# Side-chain swaps in a minibinder against a RelE/StbE toxin

The site on this bacterial type II toxin-antitoxin mRNA interferase, a toxin of the RelE/StbE family, posed a mixed chemical problem. Hydrophobic side chains lay among lysines, arginines and glutamates on helices beside a strand, so a binder had to cover greasy surface while accommodating charges and polar backbone. All structures and binding effects described here were inferred by computation, not observed.

Target sequence: MMKKIHSSTSFGKDIERLIKRNKDMEKLKSVIRSLARGEKLDQIHRDHKLTGNYYGCRDCHIESDWLLIYKYDEETLFLIRTGTHSDLFKK

Starting minibinder, 86 residues: DKNFKIPIEPDKGLYLILDAKYNRLILAKDGKEYWAKKGPIDKKGLEDGIKAIEEYFPEIASPAFLSFVRIVALFFIDLFNSLVNN

Structure prediction before any mutation:
């Protein structure tokens, strides 16, 4: 069973930014594949629920300062944002 | 609906759609299909989609915009292909 993937408009710009920084995008794709397949993430990713502006979303770590903000229902994985803590939570 | 919708210019309703069921790459605006290519959804097919953007929407087809489309669409094409069978 594999979820559909829905990407937010901001996610595309986040991707472009990270690719231009030469980030290892295979790390991100690997996590997204696991989430789309409904697989439990390894504890190293520190997956957890968010509050505040991202209420209803989850946060997991691709690297120490590389976050993926996402949510899901039974059918769809929603990719919301990705980037450093500074990229996502500061001006 | 087994589609990945890549919002390449969503403020103008412009999307690239990766259609697994019919094995097509689609250029759509405001819910209407302007161009599609049947066959493998890959880098070569993406370049045909880029040409379609230049043909149908030349007013937004700046080099910077097309660079953005290539970067983001290749990410999703690779992800799409790794998740679904071709």
């Amino acid at each position: 069973m594999m979820k559909k993937i829905h990407s937010s408009t901001s996610f595309g710009k986040d991707i472009e930014r990270l690719i231009k920084r030469n980030k290892d995008m295979e790390k991100l794709k690997s996590v997204i594949r696991s989430l789309a397949r409904g697989e439990k993430l390894d504890q190293i990713h520190r997956d957890h629920k968010l509050t505040g502006n991202y209420y209803g979303c989850r946060d997991c770590h691709i690297e120490s300062d590389w976050l993926l903000i996402y949510k899901y229902d039974e059918e769809t994985l929603f990719l919301i944002r990705t980037g450093t803590h500074s990229d996502l939570f500061k001006k | 609906d087994k589609n990945f919708k890549i919002p390449i210019e969503p403020d103008k309703g412009l999307y690239l759609i990766l259609d697994a069921k019919y094995n097509r790459l689609i250029l759509a605006k405001d819910g209407k299909e302007y161009w599609a290519k049947k066959g493998p959804i890959d880098k070569k097919g993406l370049e045909d989609g880029i040409k379609a953007i230049e043909e149908y929407f030349p007013e937004i087809a700046s080099p910077a915009f097309l660079s953005f489309v290539r970067i983001v669409a290749l990410f999703f094409i690779d992800l799409f292909n790794s998740l679904v069978n071709n």

At the start, the binder's second helix made most of the contacts, from F68 to L83, while its loop residues F4 and P10 rested on target I5 and T9.

## K5E and P7A

Introducing K5E and P7A gave far tighter predicted binding than the starting design. In the binder's first strand, K5 had made no lasting contact and P7 had only grazed the target. Now E5 formed backbone hydrogen bonds with target I5 and S7, while A7 bonded to target S7 and T9 and lay against S8.

Proline lacks an amide hydrogen, so removing it plausibly helped the strands pair, although neither swap was tested alone. Both were carried forward.

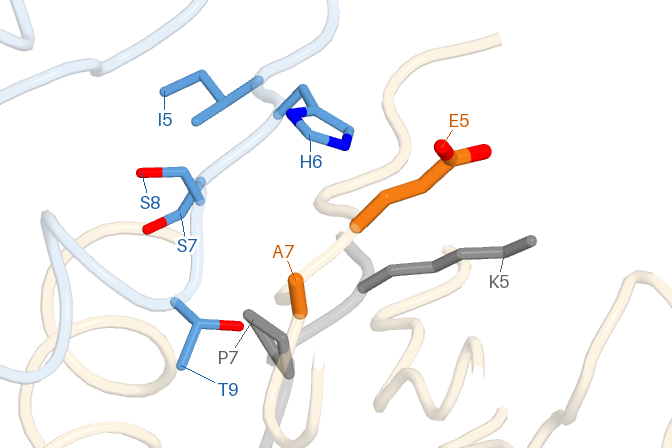
P7A and K5E with target I5, H6, S7, S8 and T9, showing old side chains in gray, new ones in orange and target residues in blue. Dashes in these pictures mark polar contacts in a single prediction; the text follows the consensus of the predictions, so the two can differ.

## F4N and L79R

With F4N and L79R in place, predicted binding was weaker than for the best design so far. Binder N4 gave up the phenylalanine's contact with target I5. On the helix, L79 had touched target K29, I32 and R33, whereas R79 kept only the like-charged R33. Lost hydrophobic contact and repulsion could both have contributed.

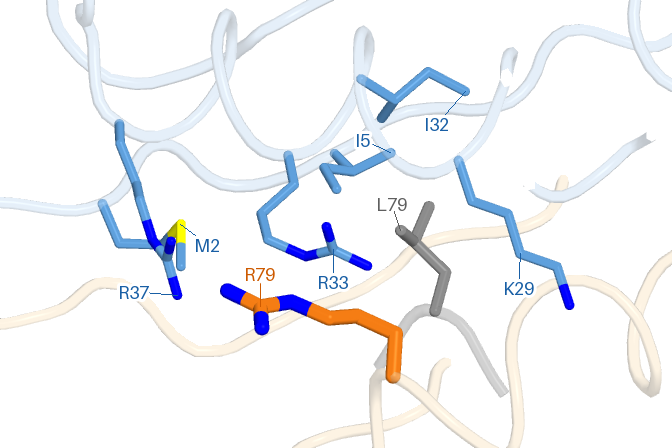
L79R with target M2, I5, K29, I32, R33 and R37.

## I71K

Against the best design so far, the I71K mutant roughly tied on predicted affinity. This helix isoleucine had leaned on target E16; the lysine formed a salt bridge there and touched target I19. The cost of desolvating the charges may have cancelled the gain.

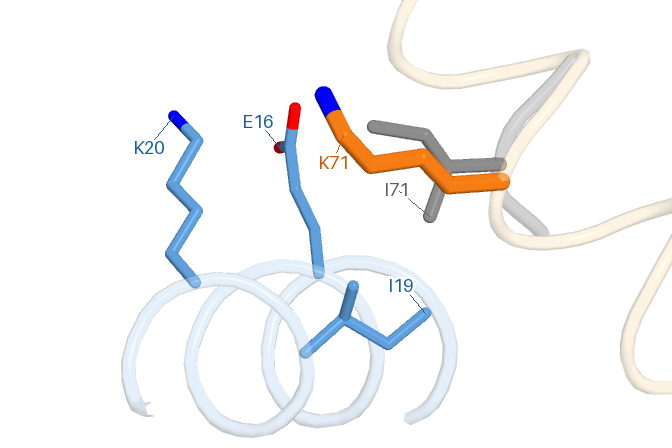
I71K with target E16, I19 and K20.

## F76I and L83Q

In the F76I and L83Q mutant, modelled recognition was poorer than in the best design so far. Binder F76 had covered target S7, F11 and L79, but the smaller isoleucine reached target I5 and L79. Binder Q83 lost the leucine's hold on target M2, R33 and R37, and the binder shifted. Either helix swap could have been responsible.

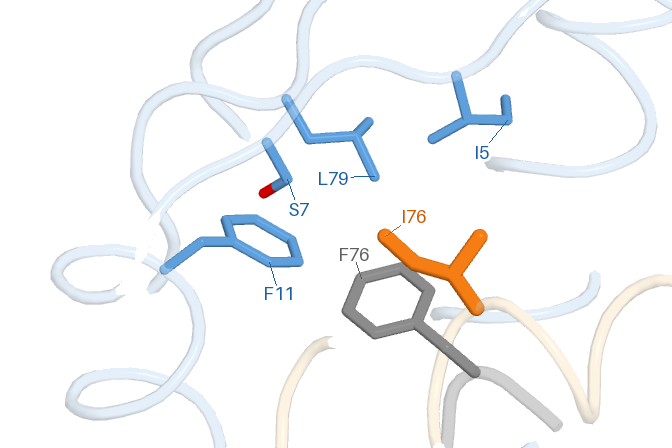
F76I with target I5, S7, F11 and L79.

## D78E

According to the model, D78E likely had little effect on binding. The helix aspartate had formed a salt bridge with target K29 while sitting near the acidic target E26. Glutamate kept the bridge and avoided that neighbour but no longer packed against the lysine, apparently an even trade.

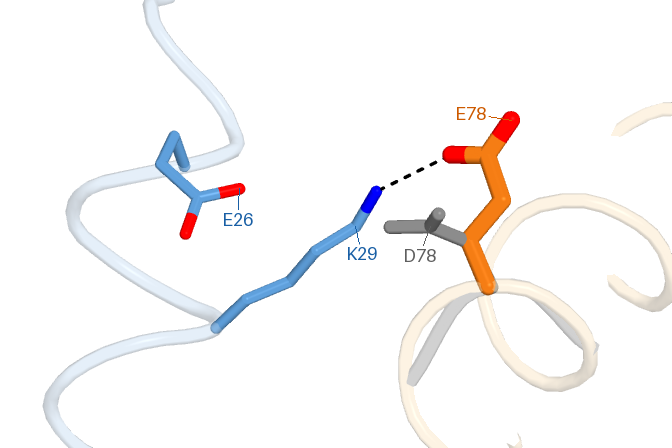
D78E with target E26 and K29.

## L79E

The takeaway for L79E was that predicted binding deteriorated sharply. Glutamate gained a salt bridge with target R33 but surrendered the leucine's packing against target K29 and I32, and the binder moved. Charge pairing seemed a poor substitute for nonpolar contact here.

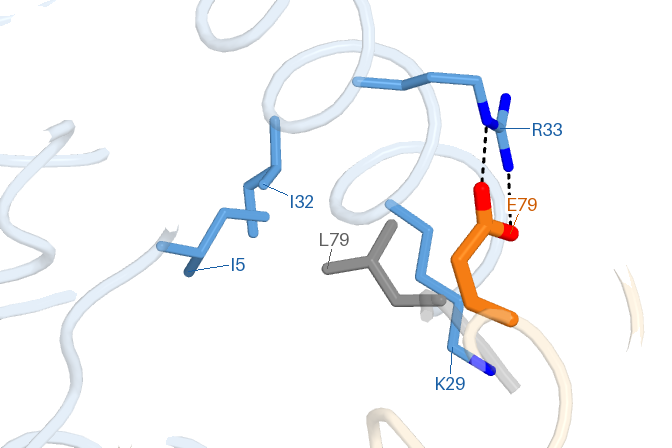
L79E with target I5, K29, I32 and R33.

## F4M and D78R

Introducing F4M and D78R left predicted binding about steady. Binder M4 took over the phenylalanine's contact with target I5, while R78 lost the salt bridge to target K29 and merely brushed it. That suggested the bridge was dispensable, unless the methionine compensated.

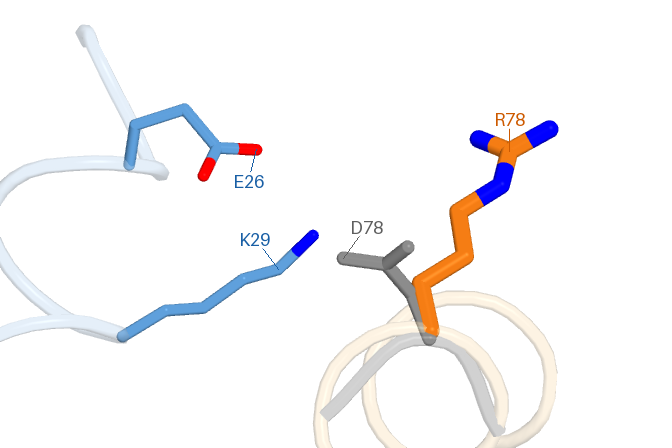
D78R with target E26 and K29.

## F75V and L79W

With F75V and L79W in place, computed binding was far weaker than for the best design so far. Binder F75 had nestled among target I15, M25, L28, K29 and I32, with binder L79 one helical turn away. Shrinking one and enlarging the other may have spoiled the fit, but the mutant could not be placed reliably, so its contacts were unknown.

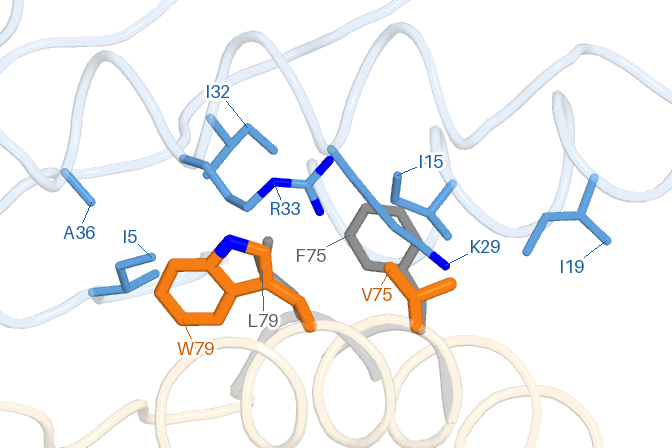
F75V and L79W laid onto the earlier design's pose, with target I5, I15, I19, K29, I32, R33 and A36.

## I6V and L83G

Against the best design so far, the I6V and L83G mutant came out about even on predicted affinity. Glycine abandoned the leucine's contacts with target M2, R33 and R37. The binder resettled, its V6 meeting target I5 where I6 had skimmed target S7, and its E9 bonding to target H6. Either L83 contributed little or the new contacts offset its loss.

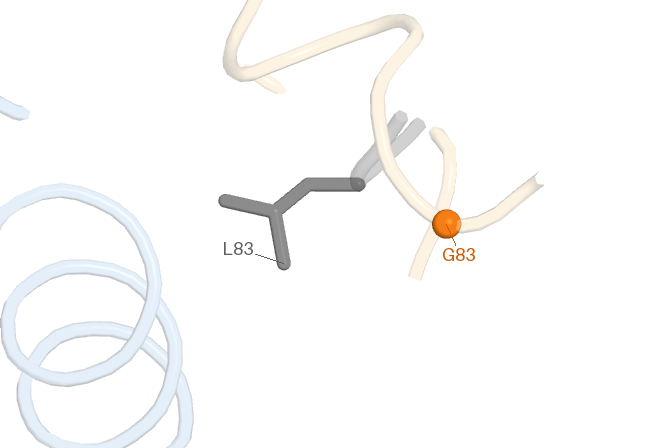
L83G, with the old binder laid onto the new pose and no target residue near enough to draw.

## F68Y and L83D

In the F68Y and L83D mutant, predicted recognition was far poorer than in the best design so far. Tyrosine preserved the ring's contacts with target G12, K13 and E16. Binder D83 kept target M2, lost R33 and formed a salt bridge with R37. These contacts hardly explained so large a drop, though partly burying the new carboxylate or hydroxyl might have been costly.

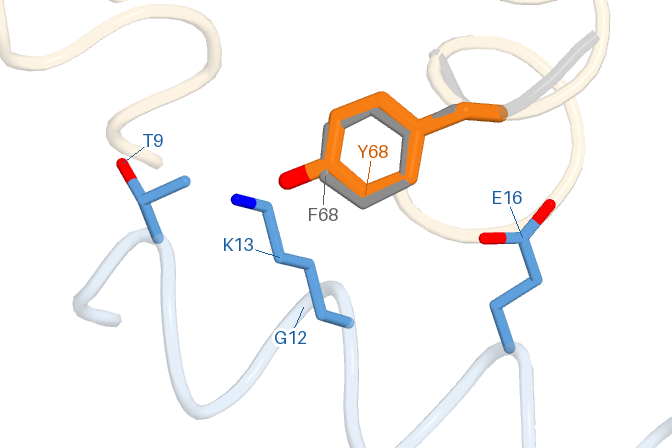
F68Y with target T9, G12, K13 and E16.

## I6F

By the model's account, I6F likely diminished binding. The ring settled against target S7, which the strand isoleucine had only grazed, and binder E5 gained contact with target H6. The added contacts did not account for the decline; perhaps the ring was too bulky beside the paired strands.

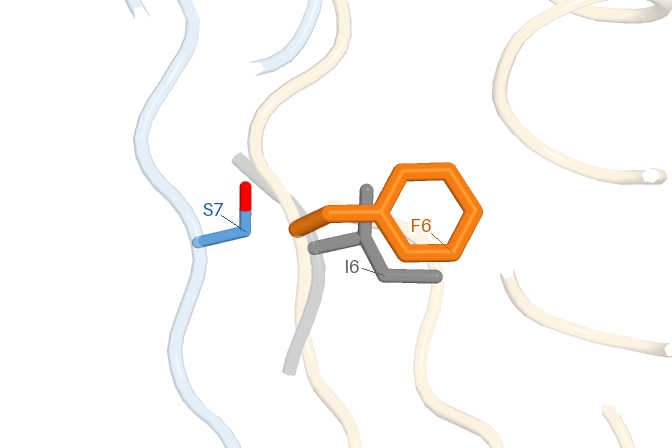
I6F with target S7.

## I60V

For I60V, the upshot was that predicted binding improved. Neither side chain at this loop position made lasting contact with the target, so the effect was presumably indirect. Binder F4 now lay against target M2, K3 and K4, while binder K2 left target M2, and binder N3 and E5 lost backbone bonds to target I5 and S7, respectively.

Similar losses had accompanied weaker mutants, so the rearrangement offered no clear explanation. I60V was carried forward with K5E and P7A.

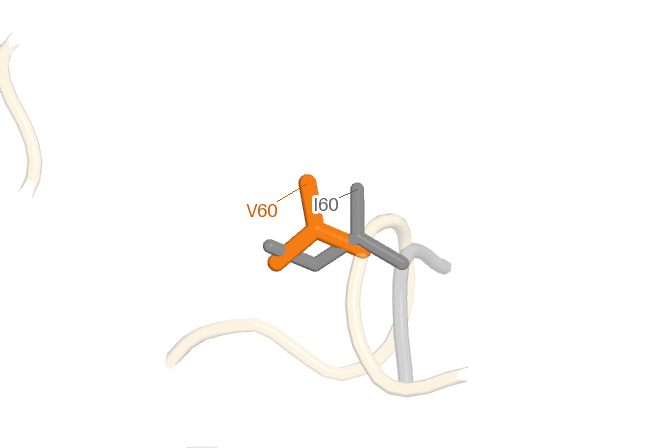
I60V, with no target residue near enough to draw.

## F75A and N86S

Introducing F75A and N86S gave far looser predicted binding. Alanine scarcely reached target I15 and I19, vacating the hydrophobic patch that F75 had filled. At the binder's terminus, S86 hydrogen-bonded to target R37, which asparagine had only brushed. Losing the ring was the likelier cause, though it was not tested alone.

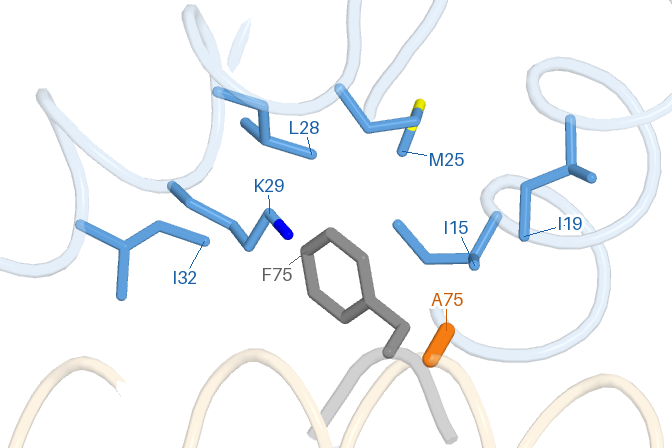
F75A with target I15, I19, M25, L28, K29 and I32.

## E5R and F75L

With E5R and F75L in place, predicted binding was about the same as for the best design so far. Binder R5 kept its backbone bond to target I5 and still lay against target K4 despite their like charges. Binder L75 retained target I15, M25 and K29 but lost L28 and I32. Leucine apparently covered enough of the patch in this combination.

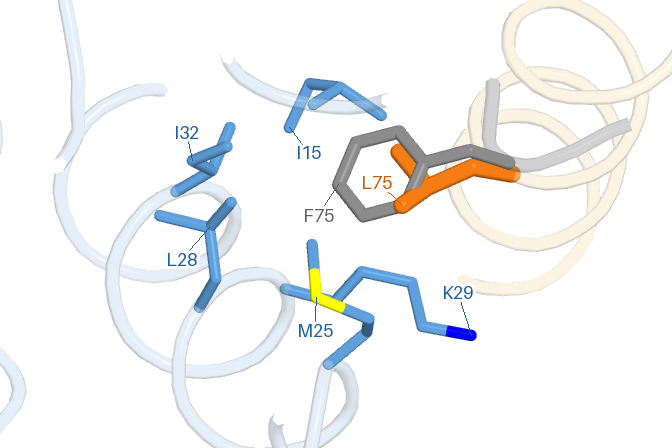
F75L with target I15, M25, L28, K29 and I32.

## D11T

Against the best design so far, the D11T mutant essentially tied on computed affinity. Both side chains at this loop position only skimmed target T9. Binder E9 lost its hydrogen bond to target H6 at no evident cost.

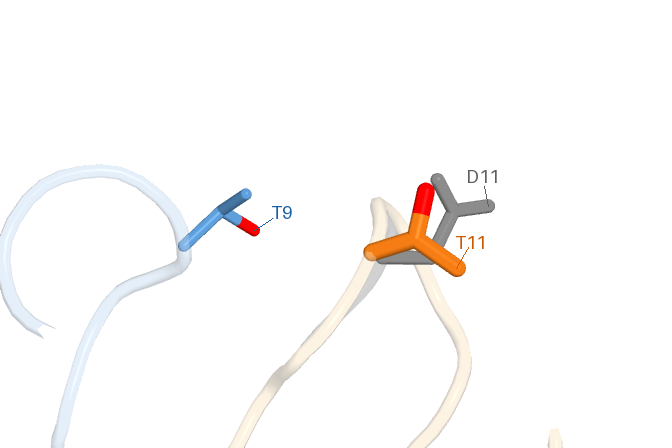
D11T with target T9.

## D11E

In the D11E mutant, modelled recognition roughly equalled that of the best design so far. The longer acid still made only glancing contact with target T9, as would suit a position on the rim of the interface.

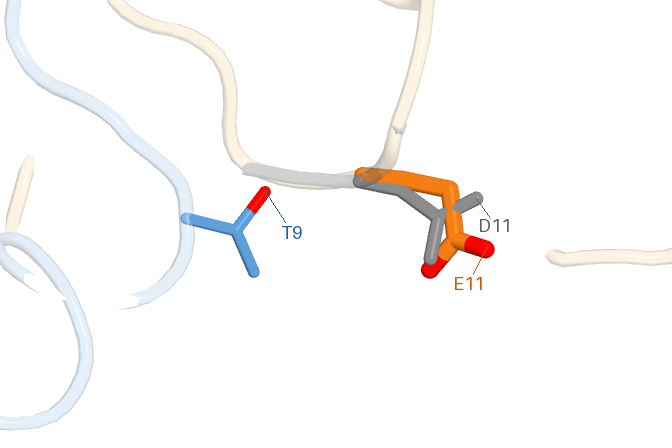
D11E with target T9.

## I8L and F75L

From what the model indicated, I8L with F75L likely diminished binding. Binder L75 again missed target L28 and I32, and strand residue 8 moved its faint contact from target S7 to T9. Binder F4 left target M2, K3 and K4 as the earlier backbone pairing returned. Since F75L had been tolerated alongside E5R, either I8L hurt or E5R had masked a cost of the smaller side chain.

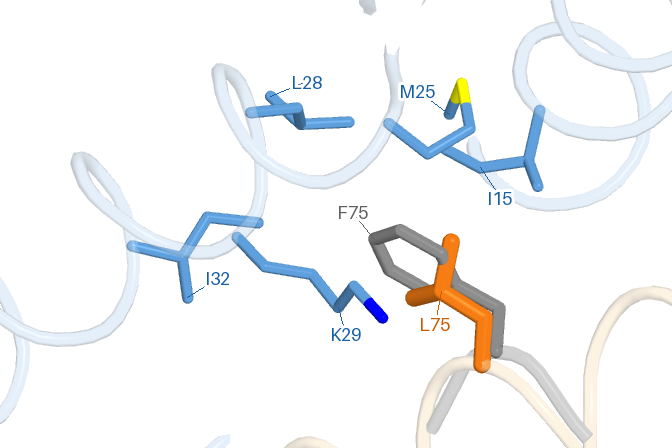
F75L with target I15, M25, L28, K29 and I32.

## L79W

The takeaway for L79W was a steep fall in predicted binding. Tryptophan kept target K29 and I32, lost R33, and reached target I5 and L79, while binder Y15 lost its hold on target H6. The large ring may have fitted only by disturbing the surrounding interface, which could also help explain the earlier result with F75V.

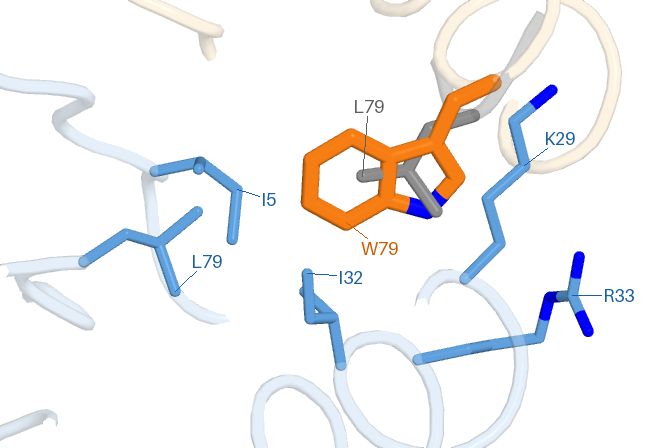
Binder L79W with target I5, K29, I32, R33 and L79.

## What this target wants from a binder

The best design overall carried K5E, P7A and I60V. It was predicted to bind far better than the start, with a confidently modelled interface.

Final sequence: DKNFEIAIEPDKGLYLILDAKYNRLILAKDGKEYWAKKGPIDKKGLEDGIKAIEEYFPEVASPAFLSFVRIVALFFIDLFNSLVNN

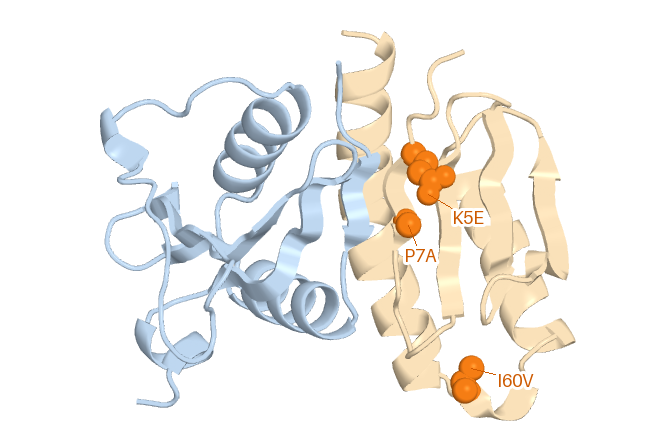
The whole final complex, with the target pale blue, the binder pale orange and side chains that differ from the start as orange spheres.

The predictions favored a binder strand paired through its backbone with target I5 to T9, beside a helix presenting well-fitted hydrophobic side chains. On the strand, that meant alanine rather than proline at position 7, a gain seen together with K5E, and isoleucine or valine rather than phenylalanine at 6. Valine was preferred at 60, away from the interface.

On the helix, they favored a large hydrophobic residue at 75, most dependably phenylalanine, and leucine at 79 against target I32. Binder F68 over target G12 and F76 against target F11 looked worth keeping, although each was changed only in a pair. Binder positions 11, 71 and 78 tolerated the swaps tried, while 83 gave mixed results.

Above all, the predictions argued against small side chains at 75, charge or tryptophan at 79, and giving up a fitted hydrophobic contact to gain a salt bridge.